The target is a MerR family transcriptional regulator: MKQENYISIKTFCECYGIGESFVYSMYEYEILQIAYEQDEGKLHVEDLPLLEKMVRLHKELDINPEGIQAIHHLLGQVESLQEEVASLKKKLDTLK

The starting antibody Fv, with heavy (H:) and light (L:) chains each numbered sequentially, is: VH: QVQLQQSGPRLVRPSQTLSLTCAISGDSVSKPGVAWSWIRQSPSRGLEWLGRTYQLNEWFNYYAVSVKSRITVNPDTSRNQFTLQLNSVTPEDTALYYCARSLDEKKKRRTFEYWGQGTLVTVSS VL: QSALTQPASVSGSPGQSITISCTGTSSIIVNIDSVSWYQQHPDKAPKVLLYDVSKRHSGVSSRFSGSKSGNTASLTISGLQAEDQADYHCSSLLIGEGIVFGGGTKLTVL

This is the structural model for those sequences.
Amino acid sequence: MKQENYISIKTFCECYGIGESFVYSMYEYEILQIAYEQDEGKLHVEDLPLLEKMVRLHKELDINPEGIQAIHHLLGQVESLQEEVASLKKKLDTLK
Amino acid sequence: QVQLQQSGPRLVRPSQTLSLTCAISGDSVSKPGVAWSWIRQSPSRGLEWLGRTYQLNEWFNYYAVSVKSRITVNPDTSRNQFTLQLNSVTPEDTALYYCARSLDEKKKRRTFEYWGQGTLVTVSS
Amino acid sequence: QSALTQPASVSGSPGQSITISCTGTSSIIVNIDSVSWYQQHPDKAPKVLLYDVSKRHSGVSSRFSGSKSGNTASLTISGLQAEDQADYHCSSLLIGEGIVFGGGTKLTVL
């Protein structure tokens, strides 16, 4: 595990003023992955933008972890539709 | 080769606690990235996932809403097994009970790769 | 009444293709992208076929394939064989509830 690609869950939670249980809920809902080595779970830095957004939803909008799971699912549906639209536009262009 | 071997009583009286054990060979209950579940099957309700346990920085549990007030799933690392306790059973808890291990891949804890042989538990006076 | 709906039974002749559907009752709370499929022969534990809609588990024949459209996932069995006669179950994540199974589909090979 490369050190610069990971941050401890403890450090993240201290930086954002949130309990570790929140991060574990995101893991339970399969929103993010946790690398587990030597009795310590760590976060991959690529997941931080997503996790920061989830923290803001929770702290600023008072959305519970179950609601965040629903939002994550809906965002995935939007992404899938955007990909479908891009594909259909490509097909339309080949007909012209 | 991963194998799950179930044991426990097959007859339980109403209001008592149902207890089952799933012994693991070819793998460790502490294996990172997998979850250990109990699932039951009945003619009237089909397959029902009841709950799971897994290890991260500590042991975590996640239980189905329908049973979460009555269920406990416990790992036993010294015996390499995990158990089901379901309190206050009624005849509606009569079912074929399975233990299962999830897939060993990221974001696949919801899919069950290895299953025990099944234990038919009857709840009757 | 499950959050995932499957037909109670389907039938087909050897060599044909058949499709089994698994429909979520709500697109908001059923995560159709998380659908897994299991095959269960009489008196046996279920055996995983597919996960994440279309990914085949190791060792599963390419005759089994999966797809989705809208809030419906589908299992397709091509080149139907006698040993495919079994019960088939779908499962998915239900938001806030955990893992749920469909009611199951009995496949009869004629």

All structures and binding outcomes here are computed predictions, not measurements.

Problem: In CDR-H2, H:Leu56 nestles against target Tyr24, Tyr27, Ile34 and Tyr36, and its backbone hydrogen-bonds to Tyr36. In your view, is H:Leu56Met a gain or a loss for binding?

Solution: A predicted loss. The design has no reliable pose, so the cause is uncertain, but this largely aromatic patch may prefer branched leucine to flexible methionine.

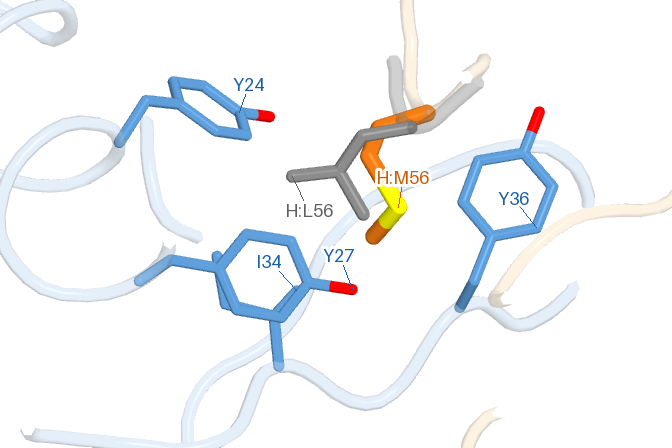
H:Leu56Met is shown with the old side chain gray, the new one orange, and target Tyr24, Tyr27, Ile34 and Tyr36 blue. In every panel, a dashed line is a polar contact in that particular model; a bond that most other predictions lack is treated as absent in the text.

Problem: In CDR-H3, H:Lys106 rests against target Gln33. True or false: H:Lys106Ile would outperform the starting design.

Solution: False, it is predicted to underperform. No dependable pose emerges to explain why, though a rigid, nonpolar side chain may suit the neighboring glutamine poorly.

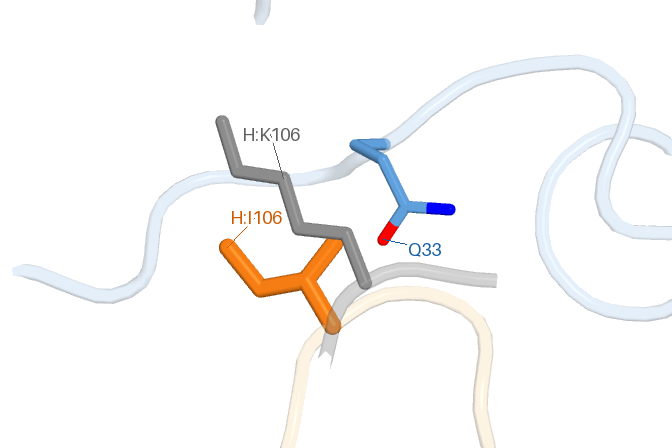
H:Lys106Ile is shown beside target Gln33.

Problem: In CDR-L1, L:Ile28 only grazes target His73. True or false: the L:Ile28Gln design binds less tightly than the start.

Solution: True, weaker binding is predicted. Its placement is uncertain, and so faint a contact hardly explains the loss. Isoleucine may help hold the loop in shape.

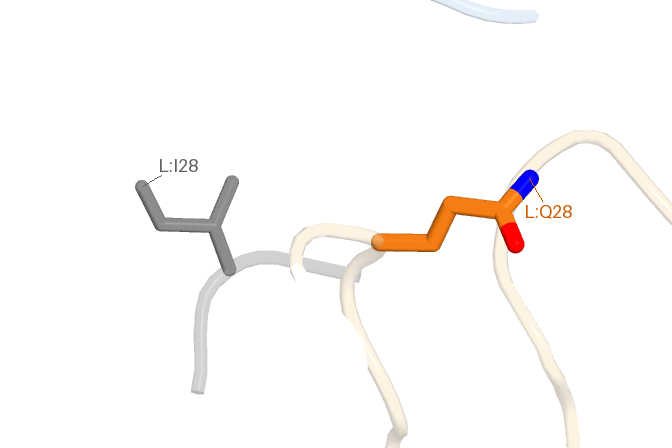
L:Ile28Gln is overlaid on the earlier design's pose.

Problem: In CDR-H1, H:Gly33 just brushes target Tyr27. Were the binder to carry H:Gly33Leu, how would it fare against the start?

Solution: It is predicted to fare better, and the swap is kept. Leucine packs against target Tyr27, Ile34 and Tyr36, probably covering hydrophobic surface that glycine cannot reach. Several contacts elsewhere also shift.

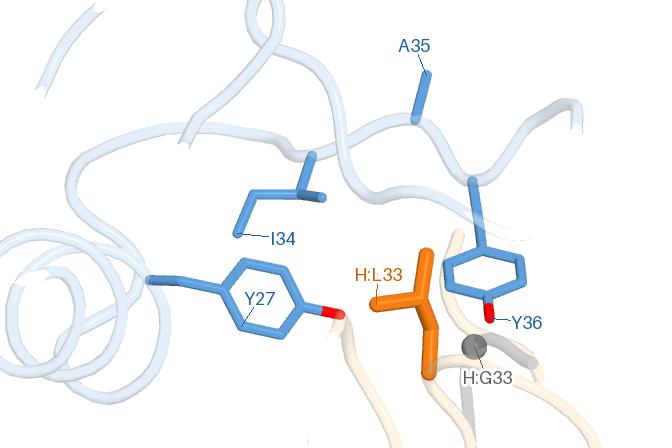
H:Gly33Leu is shown with target Tyr27, Ile34, Ala35 and Tyr36, the old binder overlaid on the new pose.

Problem: In the best design so far, H:Lys107 of CDR-H3 has no lasting target contact. Does H:Lys107Asn leave binding unchanged?

Solution: No, predicted binding goes up, and the swap carries forward. Asparagine lies against target Glu30 and Gln33 and hydrogen-bonds to the Leu32 backbone. A short amide seems to fit this target loop better than a long, mobile lysine.

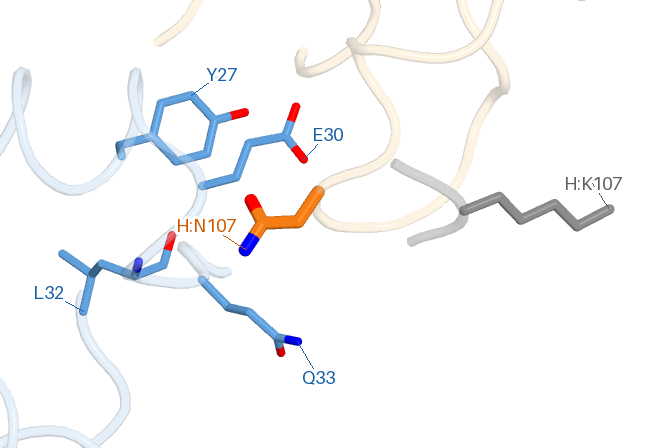
H:Lys107Asn is shown with target Tyr27, Glu30, Leu32 and Gln33, the old binder overlaid on the new pose.

Problem: In CDR-H2, H:Asn57 hydrogen-bonds to target Tyr24 and the backbone of Gly41. Would you call H:Asn57Lys a gain or a loss?

Solution: A large predicted loss. Lysine loses both bonds and merely skims target Tyr36 and Asp39, while H:Leu33 slips off Tyr27 and Tyr36. The site probably needs a compact amide, which can both donate and accept hydrogen bonds.

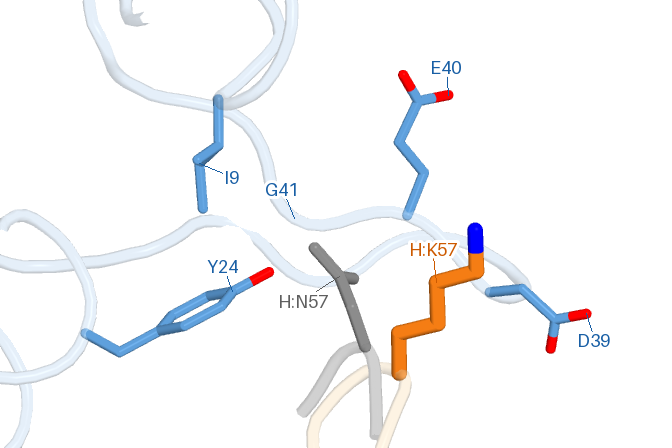
H:Asn57Lys is shown with target Ile9, Tyr24, Asp39, Glu40 and Gly41.

Problem: H:Lys106 leans on target Gln33. True or false: H:Lys106Asn would outperform the best design so far.

Solution: True, it is predicted to do so, and the swap is kept. Asparagine still meets Gln33 and adds a hydrogen bond to the target's Ile34 backbone. That bond plausibly outweighs the packing H:Leu33 loses against target Tyr27 and Tyr36.

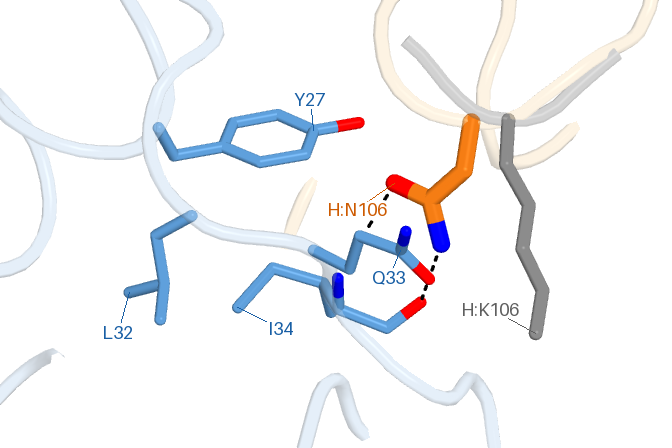
H:Lys106Asn is shown with target Tyr27, Leu32, Gln33 and Ile34.

Problem: H:Asn106 now touches target Gln33 and bonds to the Ile34 backbone. True or false: the H:Asn106Arg design binds less tightly than the best design so far.

Solution: True, it is computed to bind less tightly. Arginine finds no stable partner, and H:Asn107 and H:Arg109 lose hydrogen bonds to target Glu30. Its length may unsettle the close fit of CDR-H3.

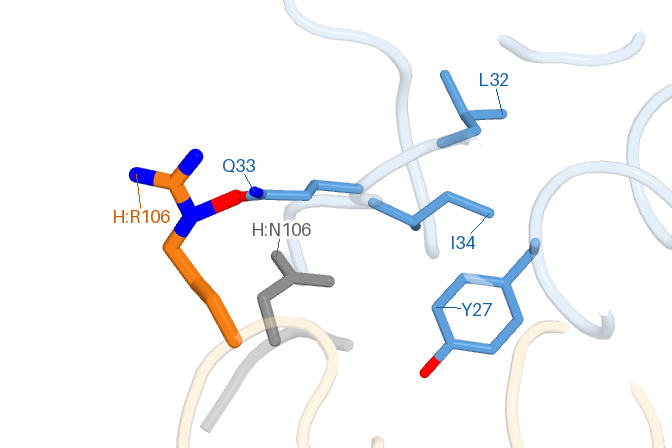
H:Asn106Arg is shown with target Tyr27, Leu32, Gln33 and Ile34.

Problem: In CDR-H2, H:Gln55 makes no consistent target contact. With H:Gln55Tyr, how would the binder fare relative to the best design so far?

Solution: Better, by prediction, so the swap stays. The tyrosine's backbone hydrogen-bonds to target Tyr36, and H:Leu33 and H:Leu56 regain packing there. Since the bond comes from the main chain, the ring probably helps indirectly, by settling the loop.

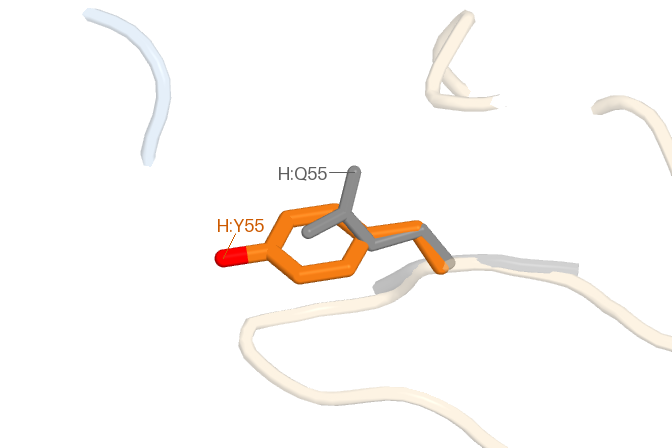
H:Gln55Tyr is shown in close-up.

Problem: In CDR-H2, H:Arg52 forms a salt bridge with target Glu28 and hydrogen-bonds to its backbone. Does H:Arg52Pro leave binding unchanged?

Solution: No, modelled binding goes down. Proline makes neither interaction, and H:Leu33, H:Tyr55 and H:Leu56 lose their hold on target Tyr36. Besides removing the charge pair, it may distort the loop.

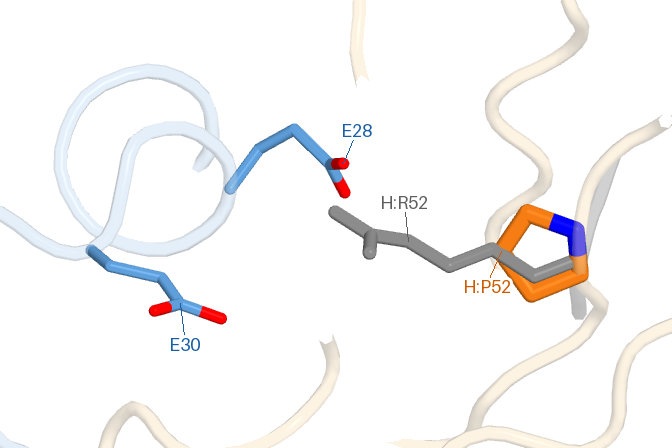
H:Arg52Pro is shown with target Glu28 and Glu30.

Problem: H:Leu56 sits among target Tyr24, Tyr27, Ile34 and Tyr36. Do you judge H:Leu56Gln a gain or a loss?

Solution: A large loss is predicted, with no trustworthy pose to inspect. Burying a polar amide in this hydrophobic patch is probably costly, which would explain why methionine does less harm.

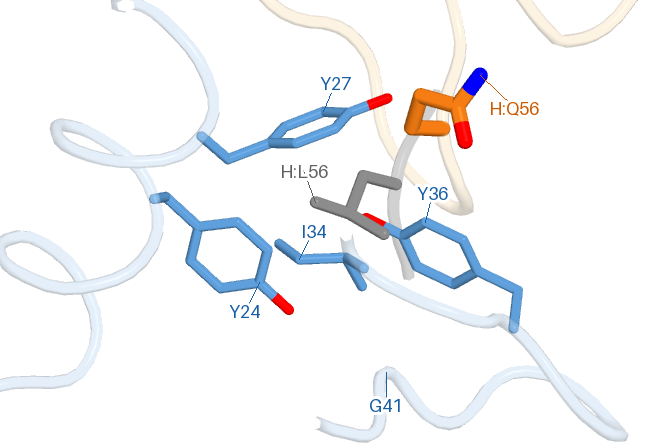
H:Leu56Gln is shown with target Tyr24, Tyr27, Ile34, Tyr36 and Gly41.

Problem: In CDR-H2, H:Glu58 lies near target Glu20, another negative charge. True or false: H:Glu58Lys would outperform the best design so far.

Solution: False, the two are predicted roughly to tie, and glutamate stays. Lysine rests on target Tyr24 but forms no salt bridge with Glu20. The repulsion it removes may be weak, perhaps screened by water.

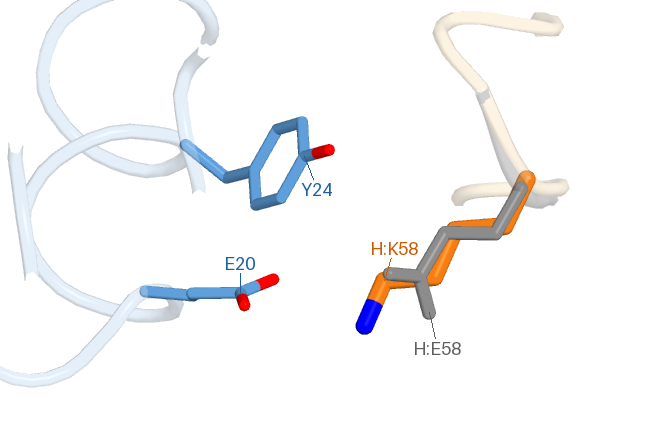
H:Glu58Lys is shown with target Glu20 and Tyr24.

Problem: With H:Tyr55 now in place, H:Asn106 still contacts target Gln33 and the Ile34 backbone. True or false: H:Asn106Arg weakens binding in this setting.

Solution: True, predicted binding is weaker. This time arginine packs against and hydrogen-bonds to target Gln33, and forms a salt bridge with Asp47. Yet the Ile34 bond disappears, as do contacts from H:Tyr55 and H:Leu56 to target Tyr36 and an H:Arg109 bond to Glu30. The new charge pair apparently cannot repay those losses.

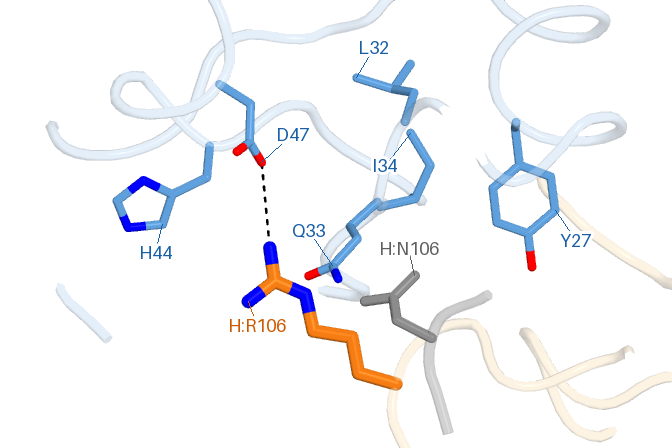
H:Asn106Arg is shown with target residues including Gln33, Ile34, His44 and Asp47.

Problem: H:Asn106 retains its Gln33 contact and Ile34 backbone bond on the target. Were the binder to carry H:Asn106Tyr, how would it fare?

Solution: It is expected to trail the best design so far. The ring lies against Gln33 and Ile34 without the hydrogen bond, H:Asn107 lets go of target Glu30, and H:Tyr55 loses its bond to Tyr36. Bulk seems a poor substitute for a well-placed amide.

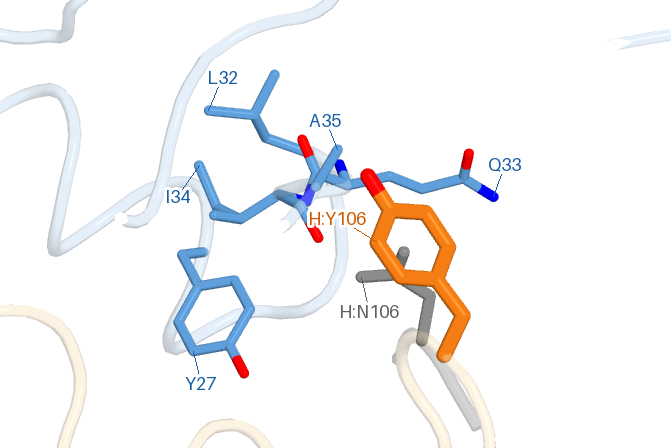
H:Asn106Tyr is shown with target Tyr27, Leu32, Gln33, Ile34 and Ala35.

Problem: In CDR-L3, the backbone of L:Gly96 hydrogen-bonds to target Gln69. Does L:Gly96Asn leave binding unchanged?

Solution: Yes, predicted binding is about the same, so glycine remains. Asparagine keeps the bond and adds packing against target Glu66. Gains and losses elsewhere may cancel: L:Ser27 gains a bond to target Gln77, for example, while L:Asn31 loses one to His73.

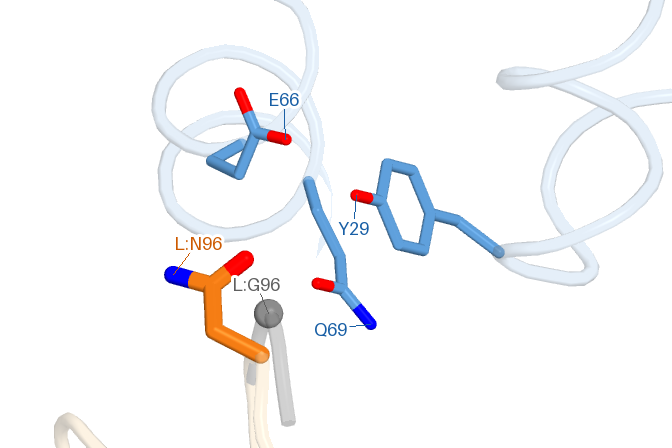
L:Gly96Asn is shown with target Tyr29, Glu66 and Gln69.

Problem: In CDR-L1, L:Ser27 hydrogen-bonds through its backbone to target His73. Would you say L:Ser27Asn is a gain or a loss?

Solution: Seemingly neither; the prediction is a wash, and serine stays. Asparagine makes the same bond, which probably depends little on the side chain.

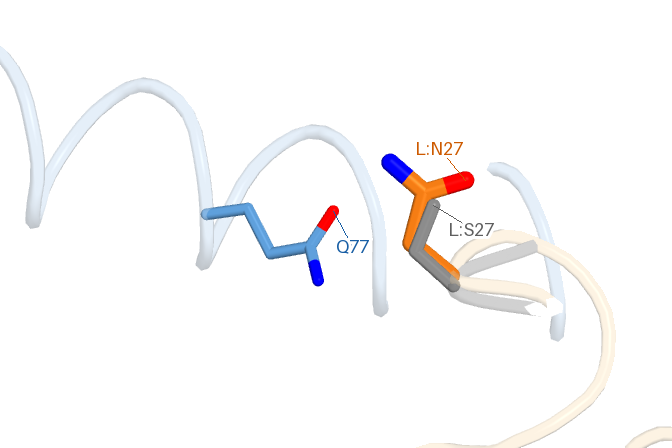
L:Ser27Asn is shown near target Gln77.

Problem: L:Ser27 still offers its backbone to target His73. True or false: L:Ser27His would outperform the best design so far.

Solution: False, a near tie is predicted, and the swap is not kept. The backbone bond survives with histidine too, again suggesting a tolerant position.

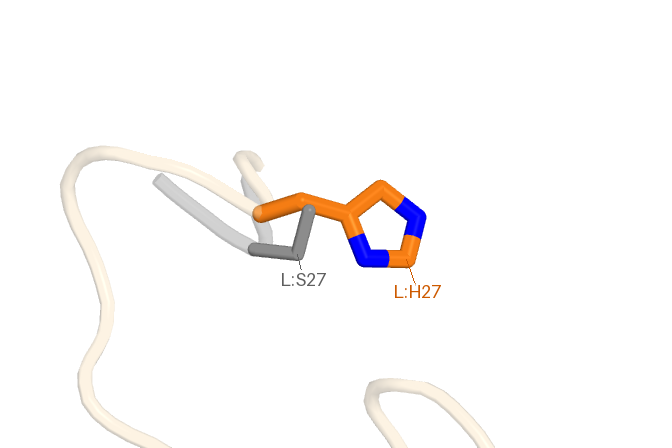
L:Ser27His is shown in close-up.

The best design overall carries H:Gly33Leu, H:Gln55Tyr, H:Lys106Asn and H:Lys107Asn. It is predicted to bind far better than the start, with a confidently modelled interface.

Its sequence is: VH: QVQLQQSGPRLVRPSQTLSLTCAISGDSVSKPLVAWSWIRQSPSRGLEWLGRTYYLNEWFNYYAVSVKSRITVNPDTSRNQFTLQLNSVTPEDTALYYCARSLDENNKRRTFEYWGQGTLVTVSS VL: QSALTQPASVSGSPGQSITISCTGTSSIIVNIDSVSWYQQHPDKAPKVLLYDVSKRHSGVSSRFSGSKSGNTASLTISGLQAEDQADYHCSSLLIGEGIVFGGGTKLTVL

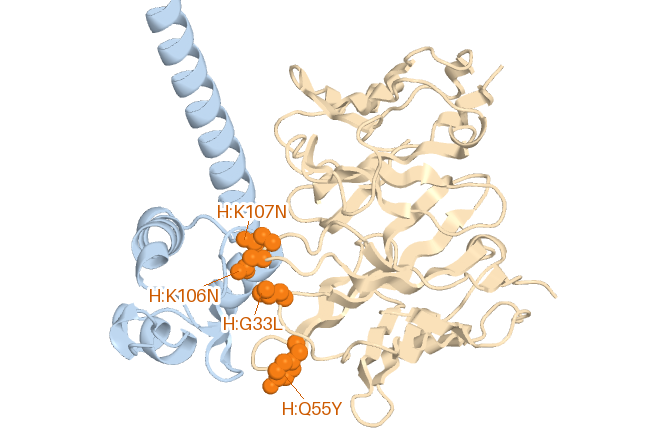
The final complex is shown with the target pale blue, the binder pale orange and the side chains that differ from the start as orange spheres.

The predictions favor hydrophobic cover for target Tyr24, Tyr27, Ile34 and Tyr36, centered on H:Leu56, with H:Leu33 and the backbone of H:Tyr55 engaging Tyr36. Around that patch they favor short amides that reach the target's backbone: H:Asn57 at Gly41, H:Asn106 at Ile34 and H:Asn107 at Glu30. Positive charge suits H:Arg52 and H:Arg110, which pair with target Glu28 and Glu30, although only the former is probed by a swap.

The light chain meets the target helix around Gln69, Ala70 and His73, where L:Ile95 and L:Asn31 supply side-chain contacts. L:Ser27 and L:Gly96 bond through their backbones and, like H:Glu58, tolerate the swaps tried without predicted gain.

The predictions argue against methionine or especially glutamine in place of H:Leu56, lysine for H:Asn57, proline for H:Arg52, glutamine for L:Ile28, and long or bulky replacements for H:Asn106, even one that adds a salt bridge.